# Design review: a minibinder for a DUF6673 protein

The target is a DUF6673 domain-containing protein from Amedibacillus dolichus: MSQFKIPQWEVNGMKLPFDFDDADTMDRYMEAIMQLQEDAKNIATEGTRADEIRSYCALFDKMYDHIFGAGTADKIFEGRKNIRLYDKTYDDFIGFVKRCRMQTQQAMMNKVNKYSGKRNQQKRNFH

The starting design is an 88-residue minibinder: MSEEEKKLQKVKDIFALQVKIAADFFDDDVKEEIREKVDKAKSAEELLEVLEFSRGESEKIGGFDAPEMKKFLSKKYKILKEEIKKLL

This is the structural model for those sequences.
Amino acid sequence: MSQFKIPQWEVNGMKLPFDFDDADTMDRYMEAIMQLQEDAKNIATEGTRADEIRSYCALFDKMYDHIFGAGTADKIFEGRKNIRLYDKTYDDFIGFVKRCRMQTQQAMMNKVNKYSGKRNQQKRNFH
Amino acid sequence: MSEEEKKLQKVKDIFALQVKIAADFFDDDVKEEIREKVDKAKSAEELLEVLEFSRGESEKIGGFDAPEMKKFLSKKYKILKEEIKKLL
Repeated sequence: MSQFKIPQWEVNGMKLPFDFDDADTMDRYMEAIMQLQEDAKNIATEGTRADEIRSYCALFDKMYDHIFGAGTADKIFEGRKNIRLYDKTYDDFIGFVKRCRMQTQQAMMNKVNKYSGKRNQQKRNFH
Repeated sequence: MSEEEKKLQKVKDIFALQVKIAADFFDDDVKEEIREKVDKAKSAEELLEVLEFSRGESEKIGGFDAPEMKKFLSKKYKILKEEIKKLL
């Protein structure tokens, strides 16, 4: 159940909703990330360089499809199997998730302060 | 590269990948510091030191406080410890 505005991860011209307040979304996220942790133990060390690249990219394809639905990785990457692209995209995704978490934590802190009655406008323009 | 160096490099690559995929909210500079320490490590013992440094950073940000994050981080550090032990 969304609260107000569901955060959107913007990637390759798409907006992918990621509801940090939704239990099913967070289950999929945690399951996908933990599966990525497990799968990463088996990074390819045999085969051609192209085989290694495809194996690496497949780890993340599986994660995005798990979180956002089947076919998502194909839309993000458009068939490009490029380690640098995948690394940059993952860093951007994790940065987005971190911002969602921080925004939720701030909203929770504001509610706690509001209910405690200790949150006052104690700031003074003292410059 | 010797067989020992190849085994060490593989464990370092796995360590670096686990650091990359971590959802423990490290700042970019903390992640870079961990990556540098992994790159400079020359032994399983040095990698265990990096593991403990990384665990300490997770504790500083409260990573073990929330049940979901605790589960994720515990698995990360279990995986890293197991991979490092392959060198011993």

The site is largely helical. Binder helix 1 lays L17 and I21 against a hydrophobic patch formed by target L36, A40, Y56, F60 and Y90, while binder K20 pairs with target D87 and D91. Binder helix 4 sets F72 against target I33, M34 and Q37, and pairs K75 with target E38.

All structures and outcomes here are computed predictions, and none has been measured. Each round mutates the parent sequence, meaning the best binder so far.

## Round 1

According to the prediction, I to M at position 21 with K to R at position 31 makes the binder worse at holding the target. Methionine keeps target L36 and Q37 but gives up packing against F60 and Y90, and binder I14 loses target I43. Position 31, in helix 2, has no stable contact either way. Branched isoleucine may fill the patch better than flexible methionine. The parent sequence stays.

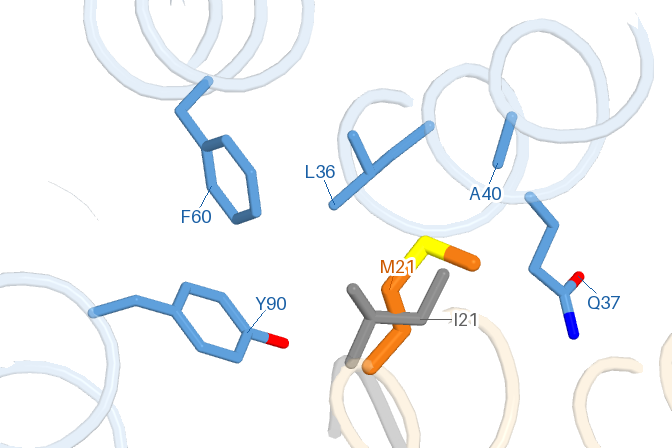
I to M at position 21, with the old side chain gray, the new one orange, and target L36, Q37, F60 and Y90 blue. Dashes in these pictures mark polar contacts in a single prediction; the text goes by what most predictions agree on, which may be fewer bonds.

## Round 2

If you make I to K at position 21, K to Y at 31, E to W at 68 and E to Q at 83, predicted binding goes down sharply. The model finds no reliable placement for the binder. Burying lysine in the hydrophobic patch is a plausible cause, though it is not tested alone. All four mutations are dropped.

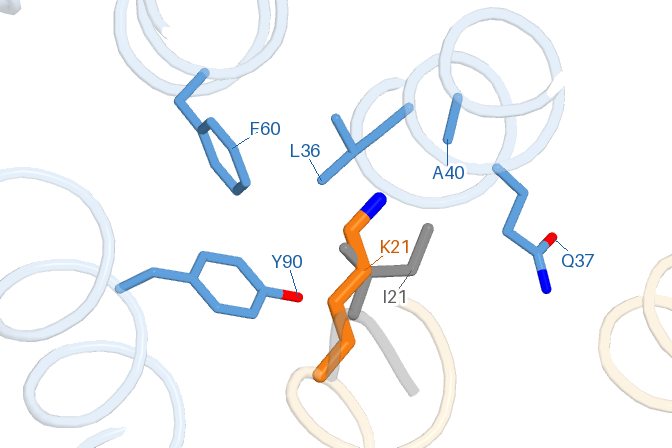
I to K at position 21, laid onto the parent's pose beside target L36, F60 and Y90.

## Round 3

With K to M at position 20 and M to E at position 69 installed, the binder is expected to prove far inferior. Its docking becomes uncertain. Methionine cannot form the lysine's salt bridges with target D87 and D91, which may matter, but the new acid in helix 4, near target R101, could also contribute. Neither is kept.

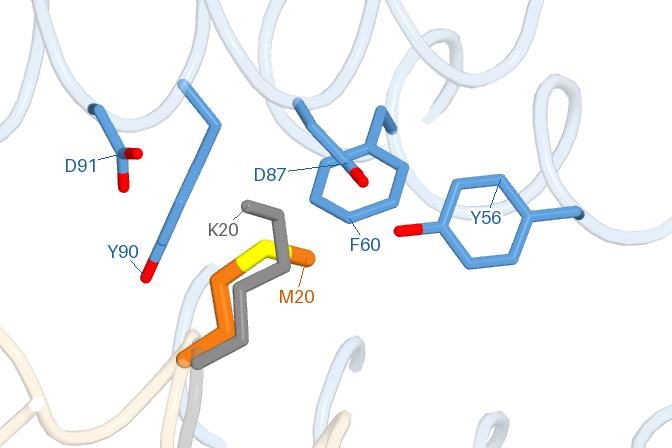
K to M at position 20, with target D87, Y90 and D91.

## Round 4

The prediction is that I to Q at position 21 with E to D at position 83 makes the binder much worse at holding the target. No dependable complex emerges. Binder E83 only grazes target K41 in the parent, so a polar amide in the hydrophobic patch is the likelier culprit. The parent sequence stands.

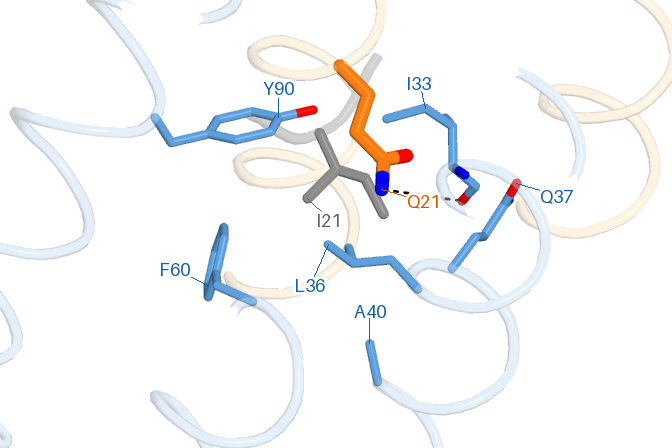
I to Q at position 21, with target I33, L36, F60 and Y90.

## Round 5

Make F to V at position 25 and F to E at position 26, and computed binding stays about where it is. At the end of helix 1, binder F25 rests on target R101 and the F26 backbone hydrogen-bonds to target K98. Both replacements merely brush K98, suggesting that these rings contribute little in this parent. The mutations are not carried forward.

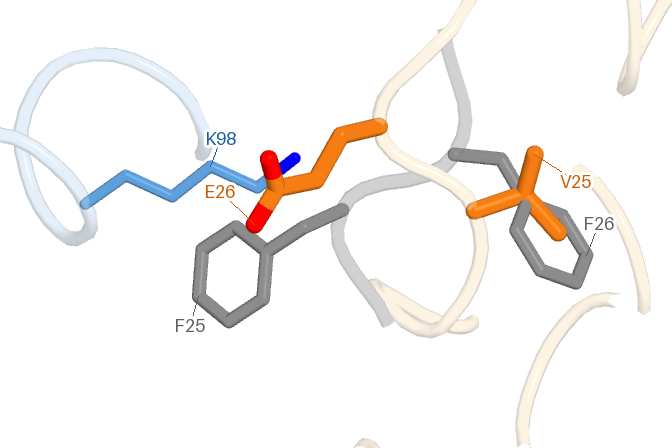
F to V at position 25 and F to E at 26 near target K98, with the old binder laid onto the new pose.

## Round 6

With A to V at position 22, F to Q at 25, K to Y at 71 and F to Q at 72, the modelled binder proves far inferior. Binder Q72 retains only target M34, losing I33 and Q37. Position 71 leaves target M34, position 25 loosens from target R101, and binder K75 loses its salt bridge, while V22 stays peripheral. Removing the ring at 72 may unseat helix 4, although the mutations cannot be separated. All are discarded.

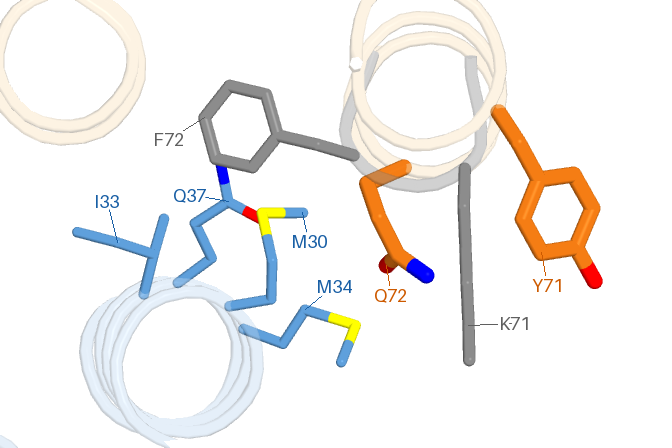
F to Q at position 72 and K to Y at 71, with target M30, I33, M34 and Q37.

## Round 7

According to the prediction, M to R at position 69 with E to K at position 83 makes the binder better at holding the target. Binder K83, in helix 4, gains a hydrogen bond to target N42, and binder R69 lies against target R101 despite their like charges. Binder loop residue F64 now nestles against target F20, T104 and Q105, while binder K71 leaves target M34. The added contacts may outweigh the repulsion. Both mutations enter the parent sequence.

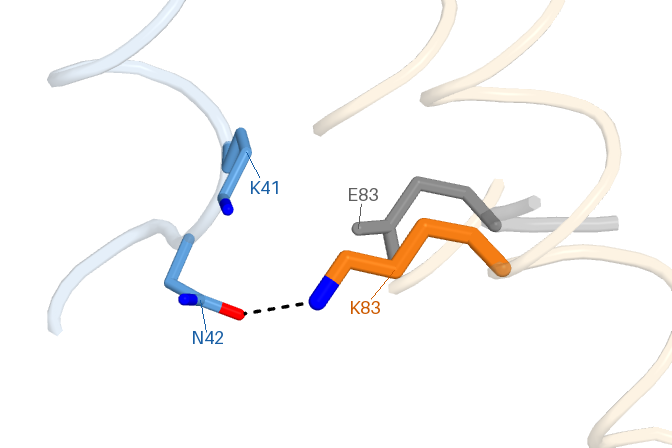
E to K at position 83, with target K41 and N42.

## Round 8

If you make I to Y at position 14 and G to N at position 63, predicted binding stays roughly put. The tyrosine, in helix 1, trades target I43 for A40 and K41, and the loop asparagine makes no lasting contact. Binder K71 regains target M34, but binder K83 loses target N42 and binder L17 loses target I43. Gains and losses seem to cancel, and the parent sequence is unchanged.

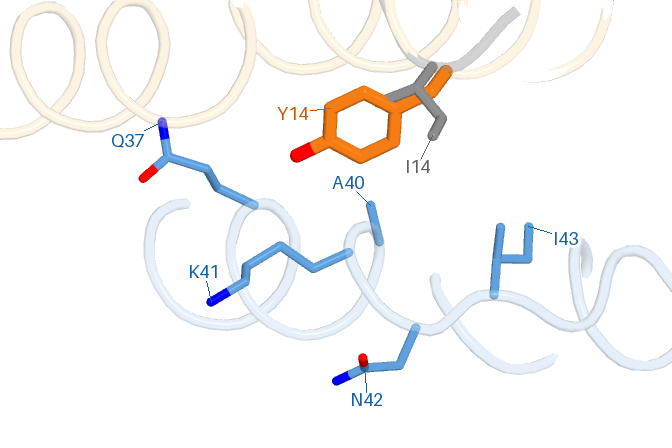
I to Y at position 14, with target A40, K41 and I43.

## Round 9

With I to V at position 21, F to E at 25, F to K at 64 and I to M at 79 installed, expect a far inferior binder. The pose shifts. Valine still reaches the hydrophobic patch, but binder K64 loses all the phenylalanine's contacts with target F20, R101, T104, Q105 and M108. Binder E25 is disengaged, and M79 keeps only target K41. Losing the loop's aromatic anchor probably contributes. Nothing is retained.

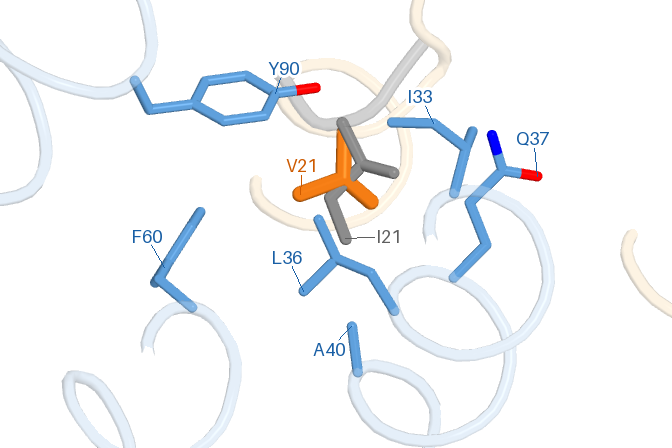
I to V at position 21, with target L36, Q37, F60 and Y90.

## Round 10

In the prediction, I to K at position 79 with K to E at position 83 makes the binder worse at holding the target. Binder K79 gains a salt bridge to target E38, but sacrifices packing against target Q37 and K41 and sits near the latter's positive charge. Position 83 loses its bond to target N42. The new ion pair apparently cannot cover these costs, so the parent sequence stays.

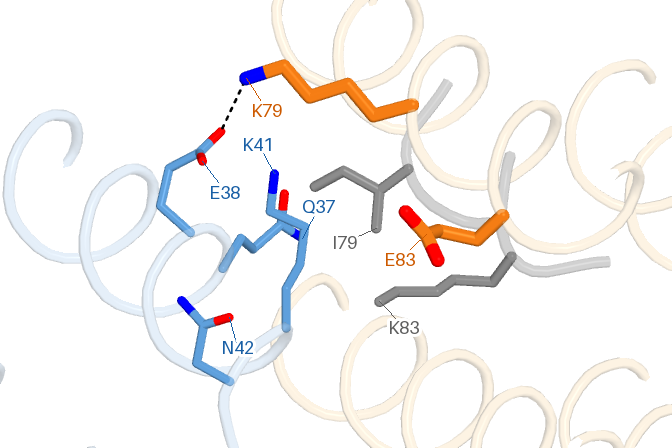
I to K at position 79 and K to E at 83, with target Q37, E38, K41 and N42.

## Round 11

Make D to N at position 24 and R to E at position 69, and computed binding falls steeply. In helix 1, asparagine replaces a salt bridge to target R101 with a hydrogen bond and loses target Y29. Binder E69 might seem a natural partner for target R101, yet forms no stable contact. Either mutation could be responsible, and neither is kept.

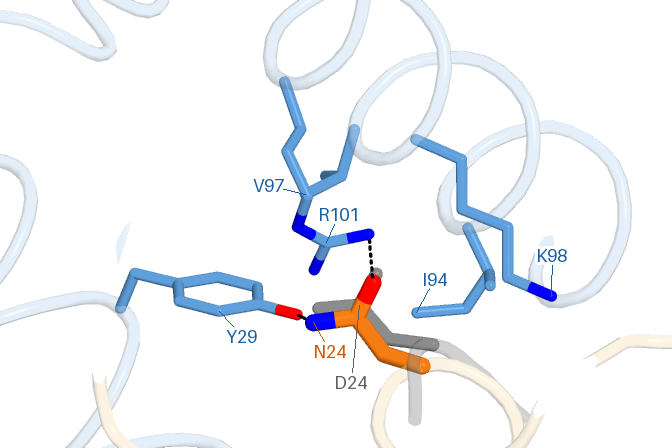
D to N at position 24, with target Y29, I94 and R101.

## Round 12

With A to S at position 23 and D to P at position 27 installed, the binder is predicted to prove superior. Serine keeps the backbone hydrogen bond to target K98 and adds packing against target I94. Proline, like the aspartate, only skims K98, and binder K20 loses its bridge to target D87. The contacts do not clearly explain the gain, though proline may stiffen the loop after helix 1. Both join the parent sequence.

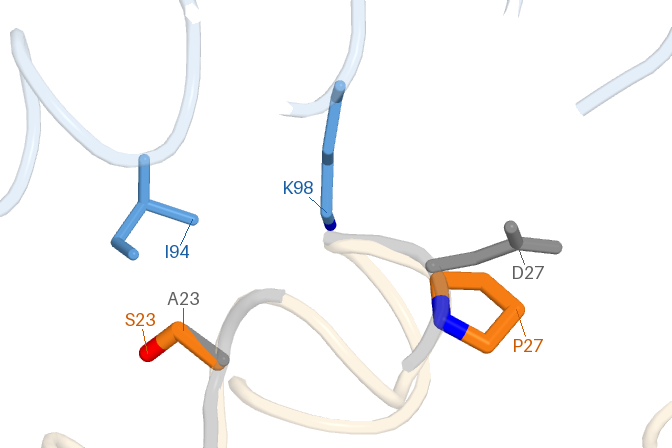
A to S at position 23 and D to P at 27, with target I94 and K98.

## Round 13

According to the prediction, F to Y at position 25 with F to W at position 72 makes the binder much worse at holding the target. Binder F25 by now rests on target M30 and I33, and tyrosine loses both. Tryptophan keeps target I33 and M34 but loses Q37, as do binder K75 and I79. The larger side chains may fit poorly against this target helix. Both are dropped.

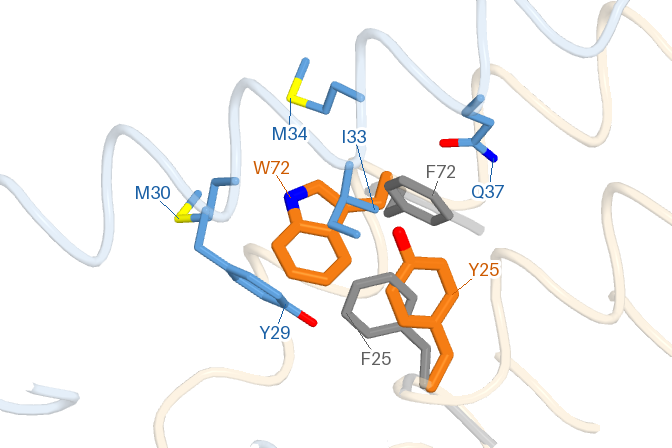
F to W at position 72 and F to Y at 25, with target M30, I33, M34 and Q37.

## Round 14

If you make Q to L at position 18 and R to D at position 69, predicted binding drops sharply. The binder has no trustworthy placement. Leucine cannot reproduce the glutamine's hydrogen bond from helix 1 to the backbone of target Q37, and an acid at 69 again accompanies a large loss. The parent sequence remains.

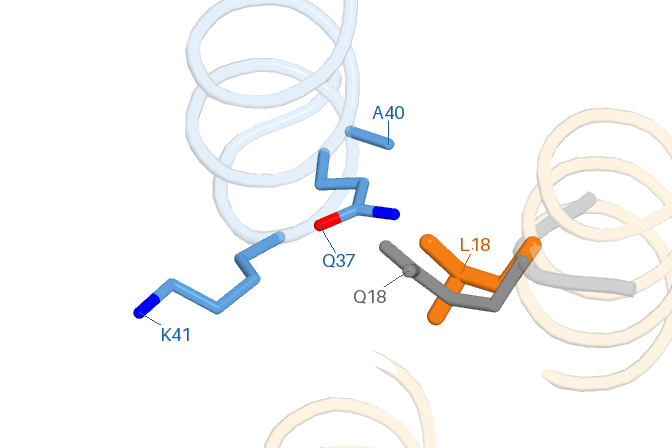
Q to L at position 18, with target Q37, A40 and K41.

## Round 15

With D to G at position 24, R to L at 35, K to S at 76 and K to N at 83, the modelled binder proves superior. Binder S76, in helix 4, hydrogen-bonds to target Q37, which the lysine hardly reaches. Binder N83 keeps the bond to the target K41 backbone but loses N42, and binder L35, in helix 2, makes no lasting contact. Glycine surrenders the aspartate's bonds to target Y29 and R101, so the contacts explain the gain only partly. All four are carried forward.

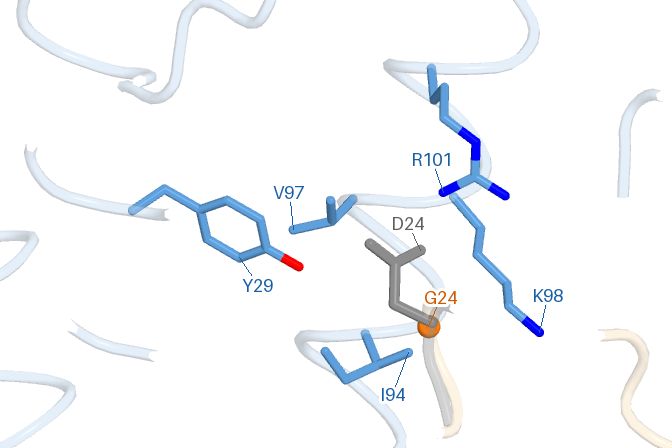
D to G at position 24, with target Y29, I94, K98 and R101.

## Round 16

The prediction is that I to T at position 14, I to L at 21, R to Y at 69 and I to V at 79 make the binder much worse at holding the target. Threonine loses target N42 and I43, and both leucine and valine lose target Q37. Leucine gains packing against target F60 and Y90, and tyrosine hydrogen-bonds to target R101, but thinner coverage from Q37 to I43 may count for more. None is kept.

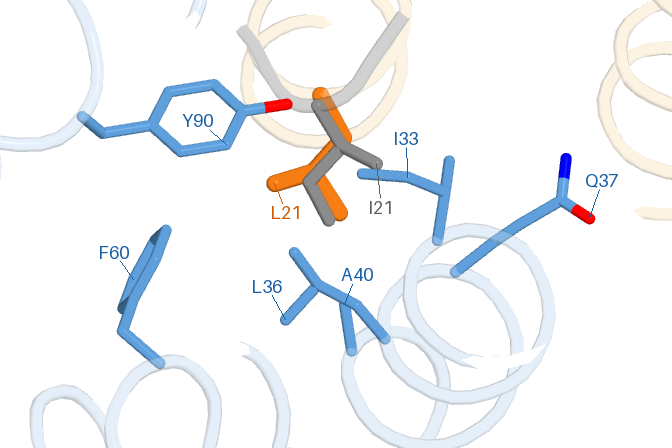
I to L at position 21, with target L36, Q37, F60 and Y90.

## The resulting design

The best design comes from round 15 and is predicted to bind far better than the start. It carries S23, G24, P27, L35, R69, S76 and N83.

Its sequence is: MSEEEKKLQKVKDIFALQVKIASGFFPDDVKEEILEKVDKAKSAEELLEVLEFSRGESEKIGGFDAPERKKFLSKSYKILKENIKKLL

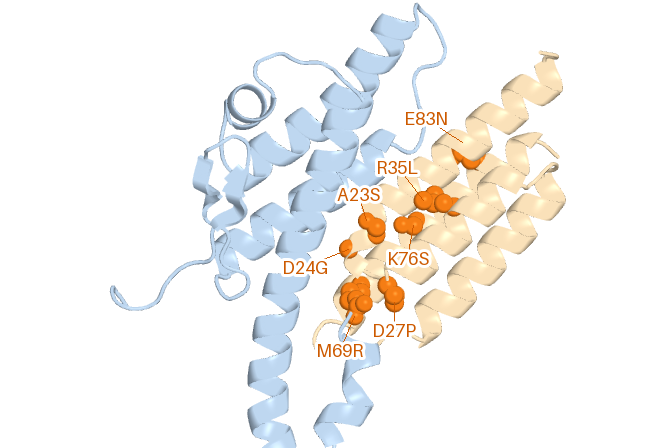
The final complex, with the target pale blue, the binder pale orange, and side chains that differ from the start as orange spheres.

## What the target wants

On binder helix 1, the predictions favor hydrophobic L17 and I21 over the patch around target L36, A40 and F60. Beside them, Q18 donates hydrogen bonds to the target backbone and K20 supplies a positive charge for target D91. In the binder's loop, aromatic F64 covers target F20 and the R101 to M108 stretch.

On helix 4, they favor phenylalanine at 72, a positive K75 for target E38, aliphatic I79, and hydrogen-bonding side chains at 76 and 83. Both helices converge on target Q37, whose contacts look worth preserving. Binder S23 with P27 is favored as a pair, and R69 belongs to the best designs despite neighboring target R101.

The predictions argue against replacing binder I21, especially with polar residues, and against resizing F72, removing F64, losing the polar groups at 18 and 20, or placing an acid at 69. Every round combines mutations, so these single-position preferences remain inferences.